Interviewer: This site on bacterial hemerythrin is mostly helical, with exposed proline and phenylalanine rings beside serines and charged side chains. A binder has to cover the greasy parts while giving the polar groups partners in place of water. Our starting point is a minibinder of 71 residues.

Target: MPRQTDTSEKTREADVYEWTERLAVGVETIDSQHRELFAAINRLLREDGGASTGEIPGVIAFLEDYVINHFGMEEVYMRRLSYPGFPFHKGEHVSFVSDFYDLRDEFDANGATPEIADRMGRFIGDWLVNHIGRVDKALGAFLREKGRK

Starting binder: RTKKERIELTMKILMERIDEFIEHVKKNPSLTALINFIGWVWNFGIGKGLSVETVLAFIELLLKLTKEALQ

Predicted structure:
């Protein structure tokens, strides 16, 4: 009986974007939402196989809704606590949403293809990793100083 | 969306963000916040296809409104 290369249960590769403690901003509500976002991003990328093509529009819609609500929650914290970095930090959110809807227009015009799903998942994932490191950690530090966890 | 529609949306967004920034800076005066926000306005406007002249006009408006808000 021939033996395949031994890798554990190989149907899809490991997650492309995993939340780790390196990405922690130190506020559980924010970190929990970041973990959920990474889970959804990885689901989009893992579902780009044949039978999962029919599921792509639903995963994209879920990501859209979750990201917008996540930004809204962060912005509520920033406004309520008079976060000094609010204008620039929200600017990063606005820029992302604008770019996301440019991609969504393409998706709506051409349908859910594996290529669109890959572009969307990598766009969101790369952006999120960078955004956490650039601005979310500073927000997390500020919120901890105000007693939020 | 057409190029014209994207430009119009971009200008609407910039006006809304400037109004919001003015509300913020009234409560939290900060030169650093202003400088960083000018940078965002520039990058967003240029990146979405506005002309340099148009983006500079928004920055001029921002500065004028900020000065008035801090009086």
């Amino acid at each position: 009986m021939p033996r395949q290369t031994d890798t554990s249960e190989k149907t899809r590769e490991a997650d492309v974007y995993e939340w780790t403690e390196r990405l922690a901003v130190g506020v559980e509500t924010i970190d929990s939402q970041h973990r959920e976002l990474f889970a959804a991003i990885n689901r989009l990328l893992r579902e780009d196989g044949g039978a999962s093509t029919g599921e792509i529009p639903g995963v994209i819609a879920f990501l859209e809704d979750y990201v917008i609500n996540h930004f809204g929650m962060e912005e509520v914290y920033m406004r309520r606590l008079s976060y000094p970095g609010f204008p620039f930090h929200k600017g990063e959110h606005v820029s992302f949403v604008s770019d996301f809807y440019d991609l969504r227009d393409e998706f709506d015009a051409n349908g859910a293809t594996p290529e669109i799903a890959d572009r969307m998942g990598r766009f969101i994932g790369d952006w999120l990793v960078n955004h956490i490191g650039r601005v979310d950690k500073a927000l997390g530090a500020f919120l901890r100083e105000k007693g939020r966890k | 969306r057409t190029k014209k529609e994207r430009i119009e949306l971009t200008m609407k967004i910039l006006m809304e963000r400037i109004d919001e920034f003015i509300e913020h800076v009234k409560k939290n005066p900060s030169l650093t916040a202003l400088i960083n926000f000018i940078g965002w306005v520039w990058n967003f406007g240029i990146g979405k296809g506005l002309s340099v002249e148009t983006v500079l006009a928004f920055i001029e408006l921002l500065l004028k409104l900020t000065k008035e808000a801090l009086q």

What kind of evidence do we have?

Designer: All the structures and binding effects here are computed predictions, and none is measured in a laboratory.

Interviewer: Binder Arg6, in helix 1, only grazes target Asp102. Does R6L improve binding over the starting design?

Designer: No, predicted binding is worse. Leucine grazes the same aspartate, so the contacts explain little, though losing a positive charge near an acidic residue may matter.

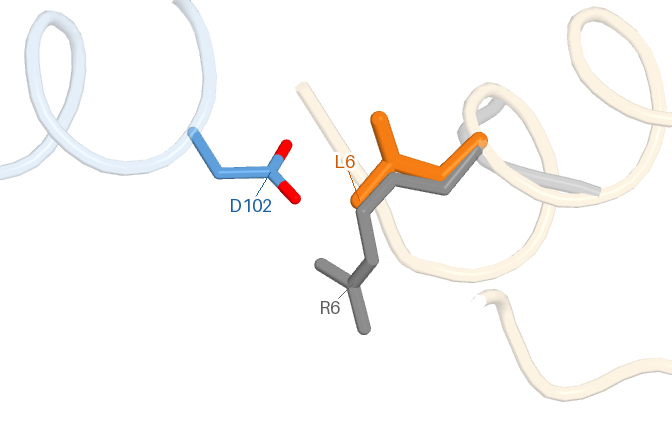
R6L beside target Asp102, with the old side chain in gray, the new one in orange and the target in blue. Throughout, dashed lines are the polar contacts of just the one model drawn; a bond that most other predictions lack is treated as absent in the text.

Interviewer: Asn28, in a binder loop, brushes target Ser82. Does N28D weaken the interaction?

Designer: Yes, severely, in the prediction. The variant has no reliable bound position. The added negative charge may be responsible, but so faint a contact doesn't explain so large a loss.

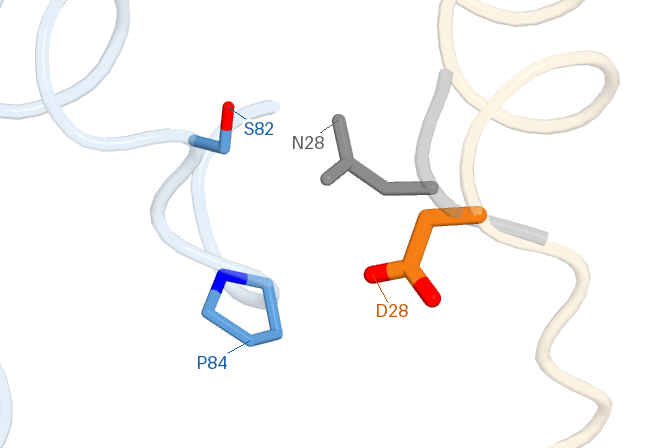
N28D with target Ser82 and Pro84.

Interviewer: Trp40, in the binder's helix 2, lies against target Phe88, Gly91 and Val94, and hydrogen-bonds to Ser95 and the Gly91 backbone. Does W40P leave binding intact?

Designer: No, it badly impairs modelled binding, and the binder's placement becomes uncertain. Glycine leaves room on the target helix for a broad ring. Proline probably leaves that space empty while also distorting the binder's own helix.

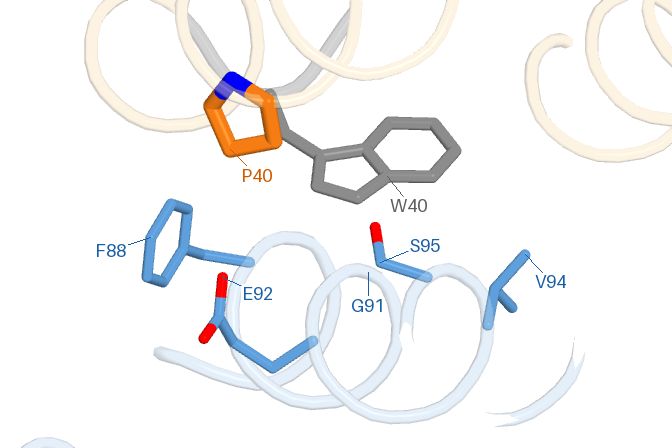
W40P laid onto the earlier design's pose, with target Phe88, Gly91, Glu92, Val94 and Ser95.

Interviewer: Binder Asn36, a turn earlier, rests against target Phe88. Would N36A tighten or loosen the grip?

Designer: Tighten it, according to the prediction. Alanine keeps the contact with Phe88. Its methyl group probably suits the ring better than a polar amide, and alanine also favors a helix. This variant becomes the current lead.

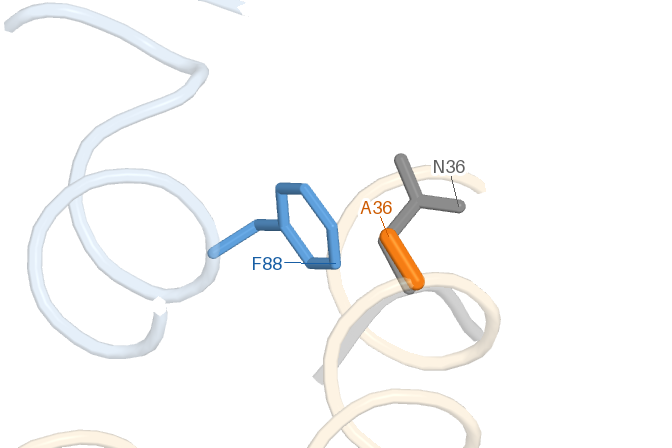
N36A with target Phe88.

Interviewer: Next door, binder Phe37 sits against target Pro87. True or false: compared with the current lead, F37L changes binding very little.

Designer: False; predicted binding deteriorates. Leucine makes no lasting target contact, and binder Ala33 now meets Pro87. Binder Arg17 no longer holds its charge close to target Lys90, but binder Trp40 loses target Phe88. The aromatic ring seems to support neighboring contacts as well as its own.

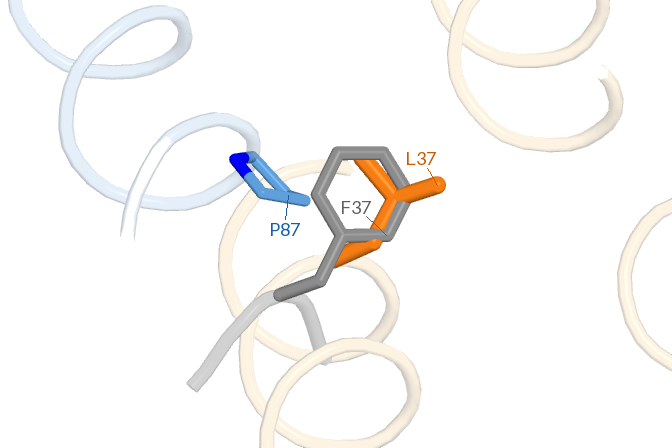
F37L with target Pro87.

Interviewer: The current lead's Ala36 touches target Phe88. Rate A36D: helps, hurts, or neutral?

Designer: It hurts computed binding greatly. Aspartate still lies against Phe88, so keeping a contact is not enough. A carboxylate there probably sheds water without gaining a compensating partner.

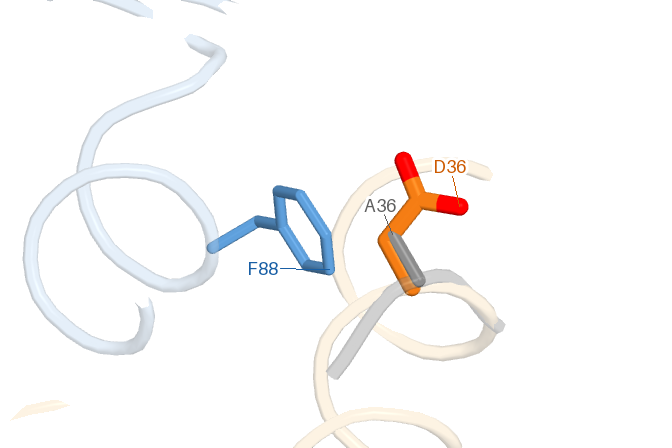
A36D with target Phe88.

Interviewer: Arg1, in the loop at the binder's start, forms a salt bridge with target Asp105. Does R1Q improve binding?

Designer: No, it is expected to make binding worse. Glutamine finds no consistent partner on the target, and the lost charge pairing is the likely cost.

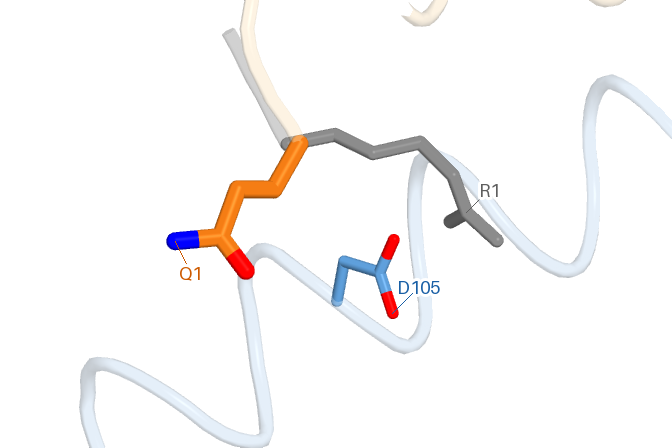
R1Q with target Asp105.

Interviewer: Binder Phe44, in helix 2, covers target Val94, Ser95 and Ser98. Does F44I weaken the interaction?

Designer: Yes, the predicted interaction is far weaker, with no dependable docking arrangement. Isoleucine is hydrophobic too, but its shorter, branched shape probably cannot span the surface that the flat ring covers.

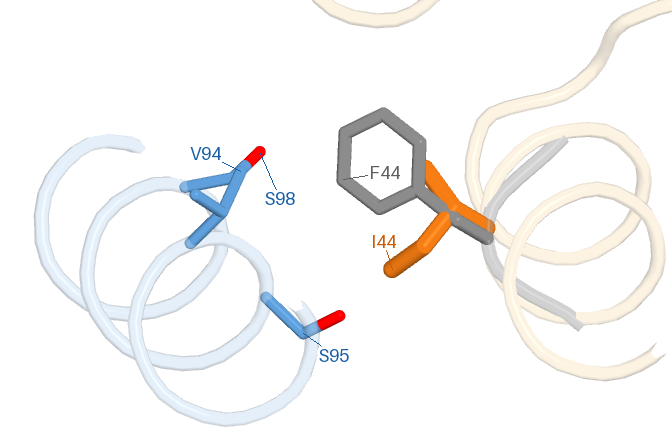
F44I laid onto the earlier design's pose, with target Val94, Ser95 and Ser98.

Interviewer: A turn further on, binder Lys48 hydrogen-bonds to target Ser98 and forms salt bridges with Asp99 and Asp102. Does K48Y leave binding intact?

Designer: No, modelled binding suffers heavily, and no convincing complex emerges. Tyrosine presents a bulky, neutral ring to an acidic patch that appears to need a positive charge.

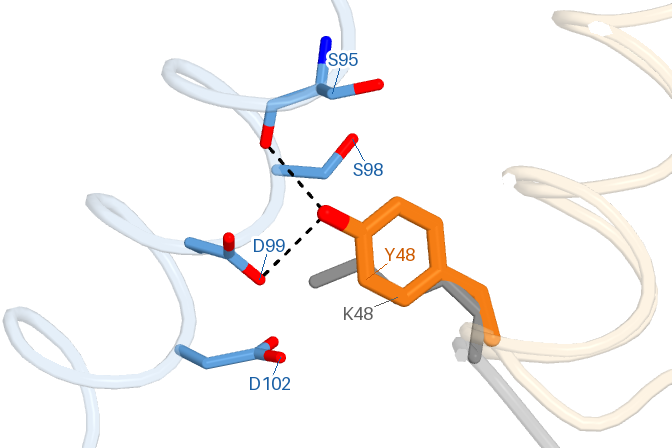
K48Y with target Ser95, Ser98, Asp99 and Asp102.

Interviewer: Return to binder Phe37 and its contact with target Pro87. Would F37V tighten or loosen the grip?

Designer: Loosen it, and by a wide predicted margin. Valine only skims Pro87. As with leucine, binder Ala33 meets that proline, binder Arg17's charge is no longer close to target Lys90, and binder Trp40 loses target Phe88. Valine's shorter reach and poorer fit in helices may explain why it fares worse than leucine.

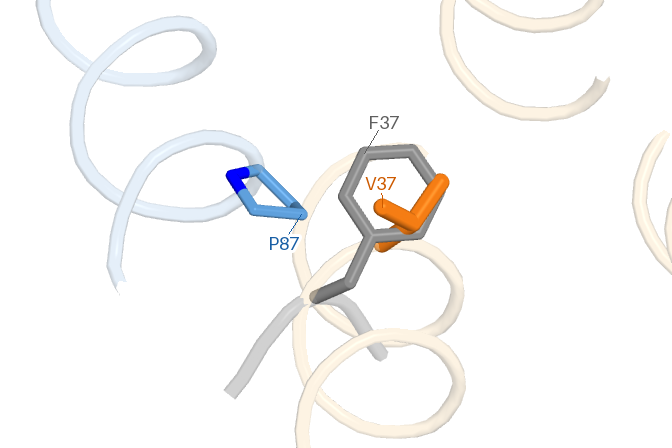
F37V with target Pro87.

Interviewer: Binder Lys48, again, engages target Ser98, Asp99 and Asp102. True or false: compared with the current lead, K48Q changes binding very little.

Designer: False; computed binding deteriorates sharply. Glutamine keeps the hydrogen bond to Ser98, but the salt bridges go, the binder shifts, and its Phe44 comes off target Ser98. Together with the tyrosine result, this suggests that charge is what matters most here.

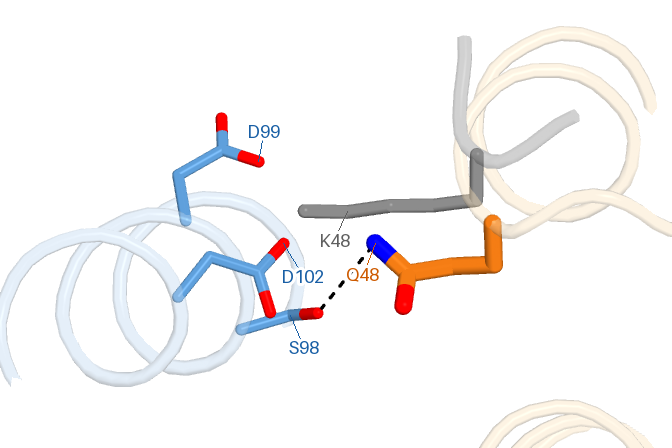
K48Q with target Ser98, Asp99 and Asp102.

Interviewer: Binder Arg1 still pairs with target Asp105. Rate R1M: helps, hurts, or neutral?

Designer: It hurts, and the predicted loss is large. Methionine just grazes Asp105 and cannot form a salt bridge. Both neutral replacements point to a need for positive charge, though the contacts don't show why methionine does worse than glutamine.

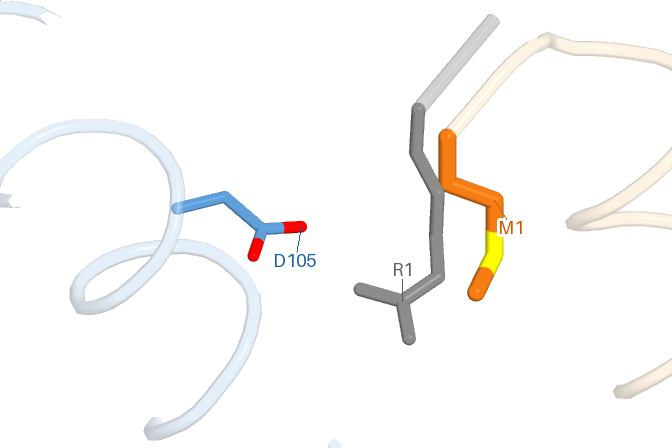
R1M with target Asp105.

Interviewer: Take binder Phe44 again, lying across target Val94, Ser95 and Ser98. Does F44G improve binding?

Designer: No, modelled binding is far worse, and the binder cannot be placed with confidence. Glycine removes the side chain and may loosen the helix. Since isoleucine also fares badly, the missing ring is the likely common cause.

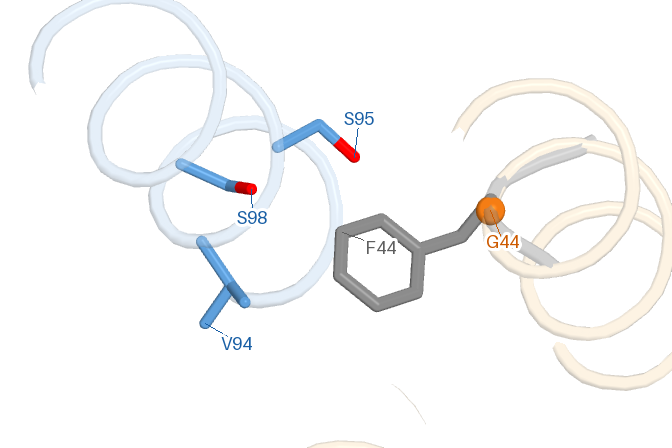
F44G laid onto the earlier design's pose, with target Val94, Ser95 and Ser98.

Interviewer: In helix 1 of the current lead, His24 rests on target Pro87. Does H24F weaken the interaction?

Designer: No, the predicted interaction tightens. Phenylalanine keeps Pro87 and also lies against target Pro84 and Phe86. A larger, less polar ring probably matches this cluster of nonpolar rings better. The current lead now carries N36A/H24F.

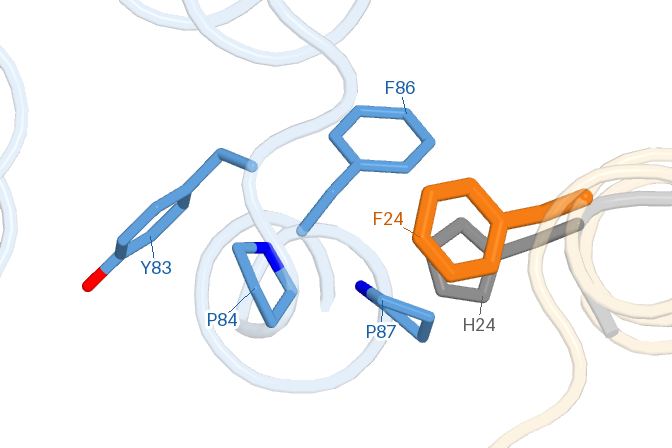
H24F with target Tyr83, Pro84, Phe86 and Pro87.

Interviewer: Binder Thr32, in helix 2, has no persistent contact with the target. Does T32K leave binding intact?

Designer: No, it is predicted to impair binding severely. Lysine has no persistent target contact either, so the contacts offer no explanation. An effect on the binder's own structure is possible.

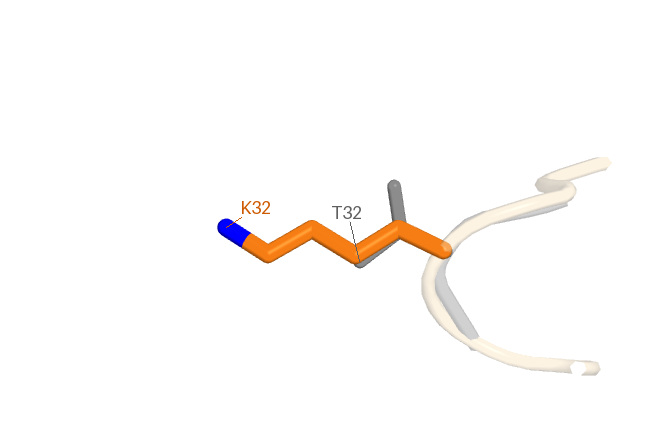
T32K, with no target residue close enough to be drawn.

Interviewer: Its neighbor, binder Ala33, lightly touches target Pro84. Would A33P tighten or loosen the grip?

Designer: Loosen it drastically, in the prediction, leaving no well-defined bound arrangement. Proline restricts the backbone and lacks an amide hydrogen, so it may reshape this part of helix 2 where it approaches the target.

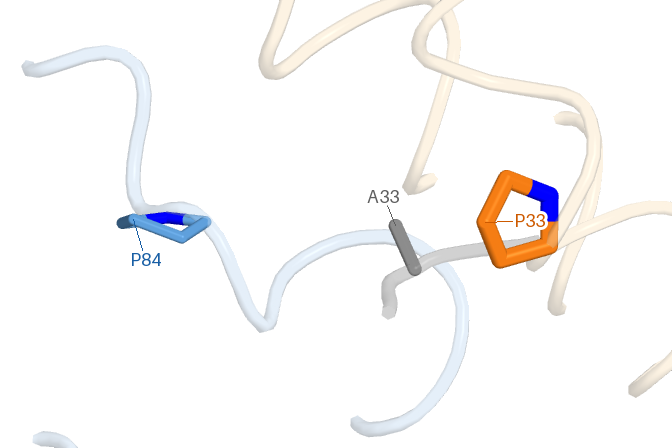
A33P laid onto the earlier design's pose, with target Pro84.

Interviewer: Binder Arg17, in helix 1, hydrogen-bonds to the backbone of target Pro87 and lies against target Lys90, bringing like charges close. True or false: compared with the current lead, R17L changes binding very little.

Designer: False; modelled binding deteriorates. Leucine contacts target Lys90 and Val94 and removes the charge repulsion, but it cannot make the backbone hydrogen bond. That bond apparently outweighs what leucine gains.

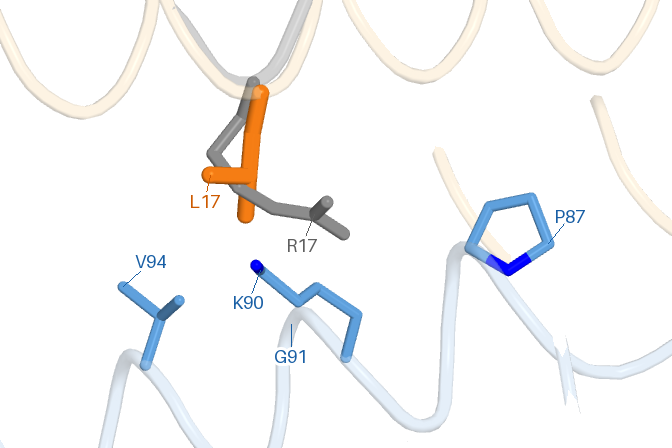
R17L with target Pro87, Lys90, Gly91 and Val94.

Interviewer: Which design comes out best overall?

Designer: The N36A/H24F variant. Its predicted binding is far better than the starting design's, and its interface is modelled with confidence.

Final binder: RTKKERIELTMKILMERIDEFIEFVKKNPSLTALIAFIGWVWNFGIGKGLSVETVLAFIELLLKLTKEALQ

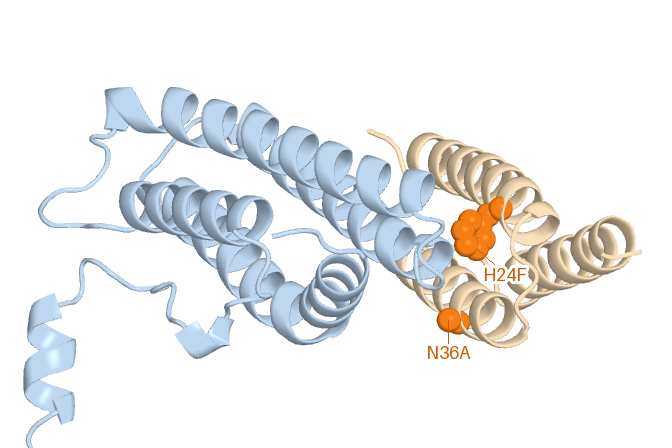
The whole final complex, with the target in pale blue, the binder in pale orange and the side chains changed by N36A/H24F as orange spheres.

Interviewer: So what does this target want from a binder?

Designer: The predictions favor an aromatic center. Binder Phe24 covers target Pro84, Phe86 and Pro87, while binder Phe21 and Phe37 also meet Pro87. Binder Trp40 and Phe44 extend that cover along the target helix from Phe88 to Ser98. At binder position 36, facing target Phe88, small, nonpolar alanine is preferred to asparagine and especially to aspartate.

Around that center, they favor matched polar groups: binder Lys48 for target Asp99 and Asp102, binder Arg1 for target Asp105, and binder Arg17 for the backbone of target Pro87. Binder Glu20 pairs with target Arg79 and Lys90, though no variant tests it or binder Phe21.

They disfavor shrinking the binder's rings at 37 and 44, neutralizing its positive charges at 1, 6, 17 and 48, and putting proline at 33 or 40. N28D and T32K are also disfavored, so a position with little or no target contact is not necessarily free to change.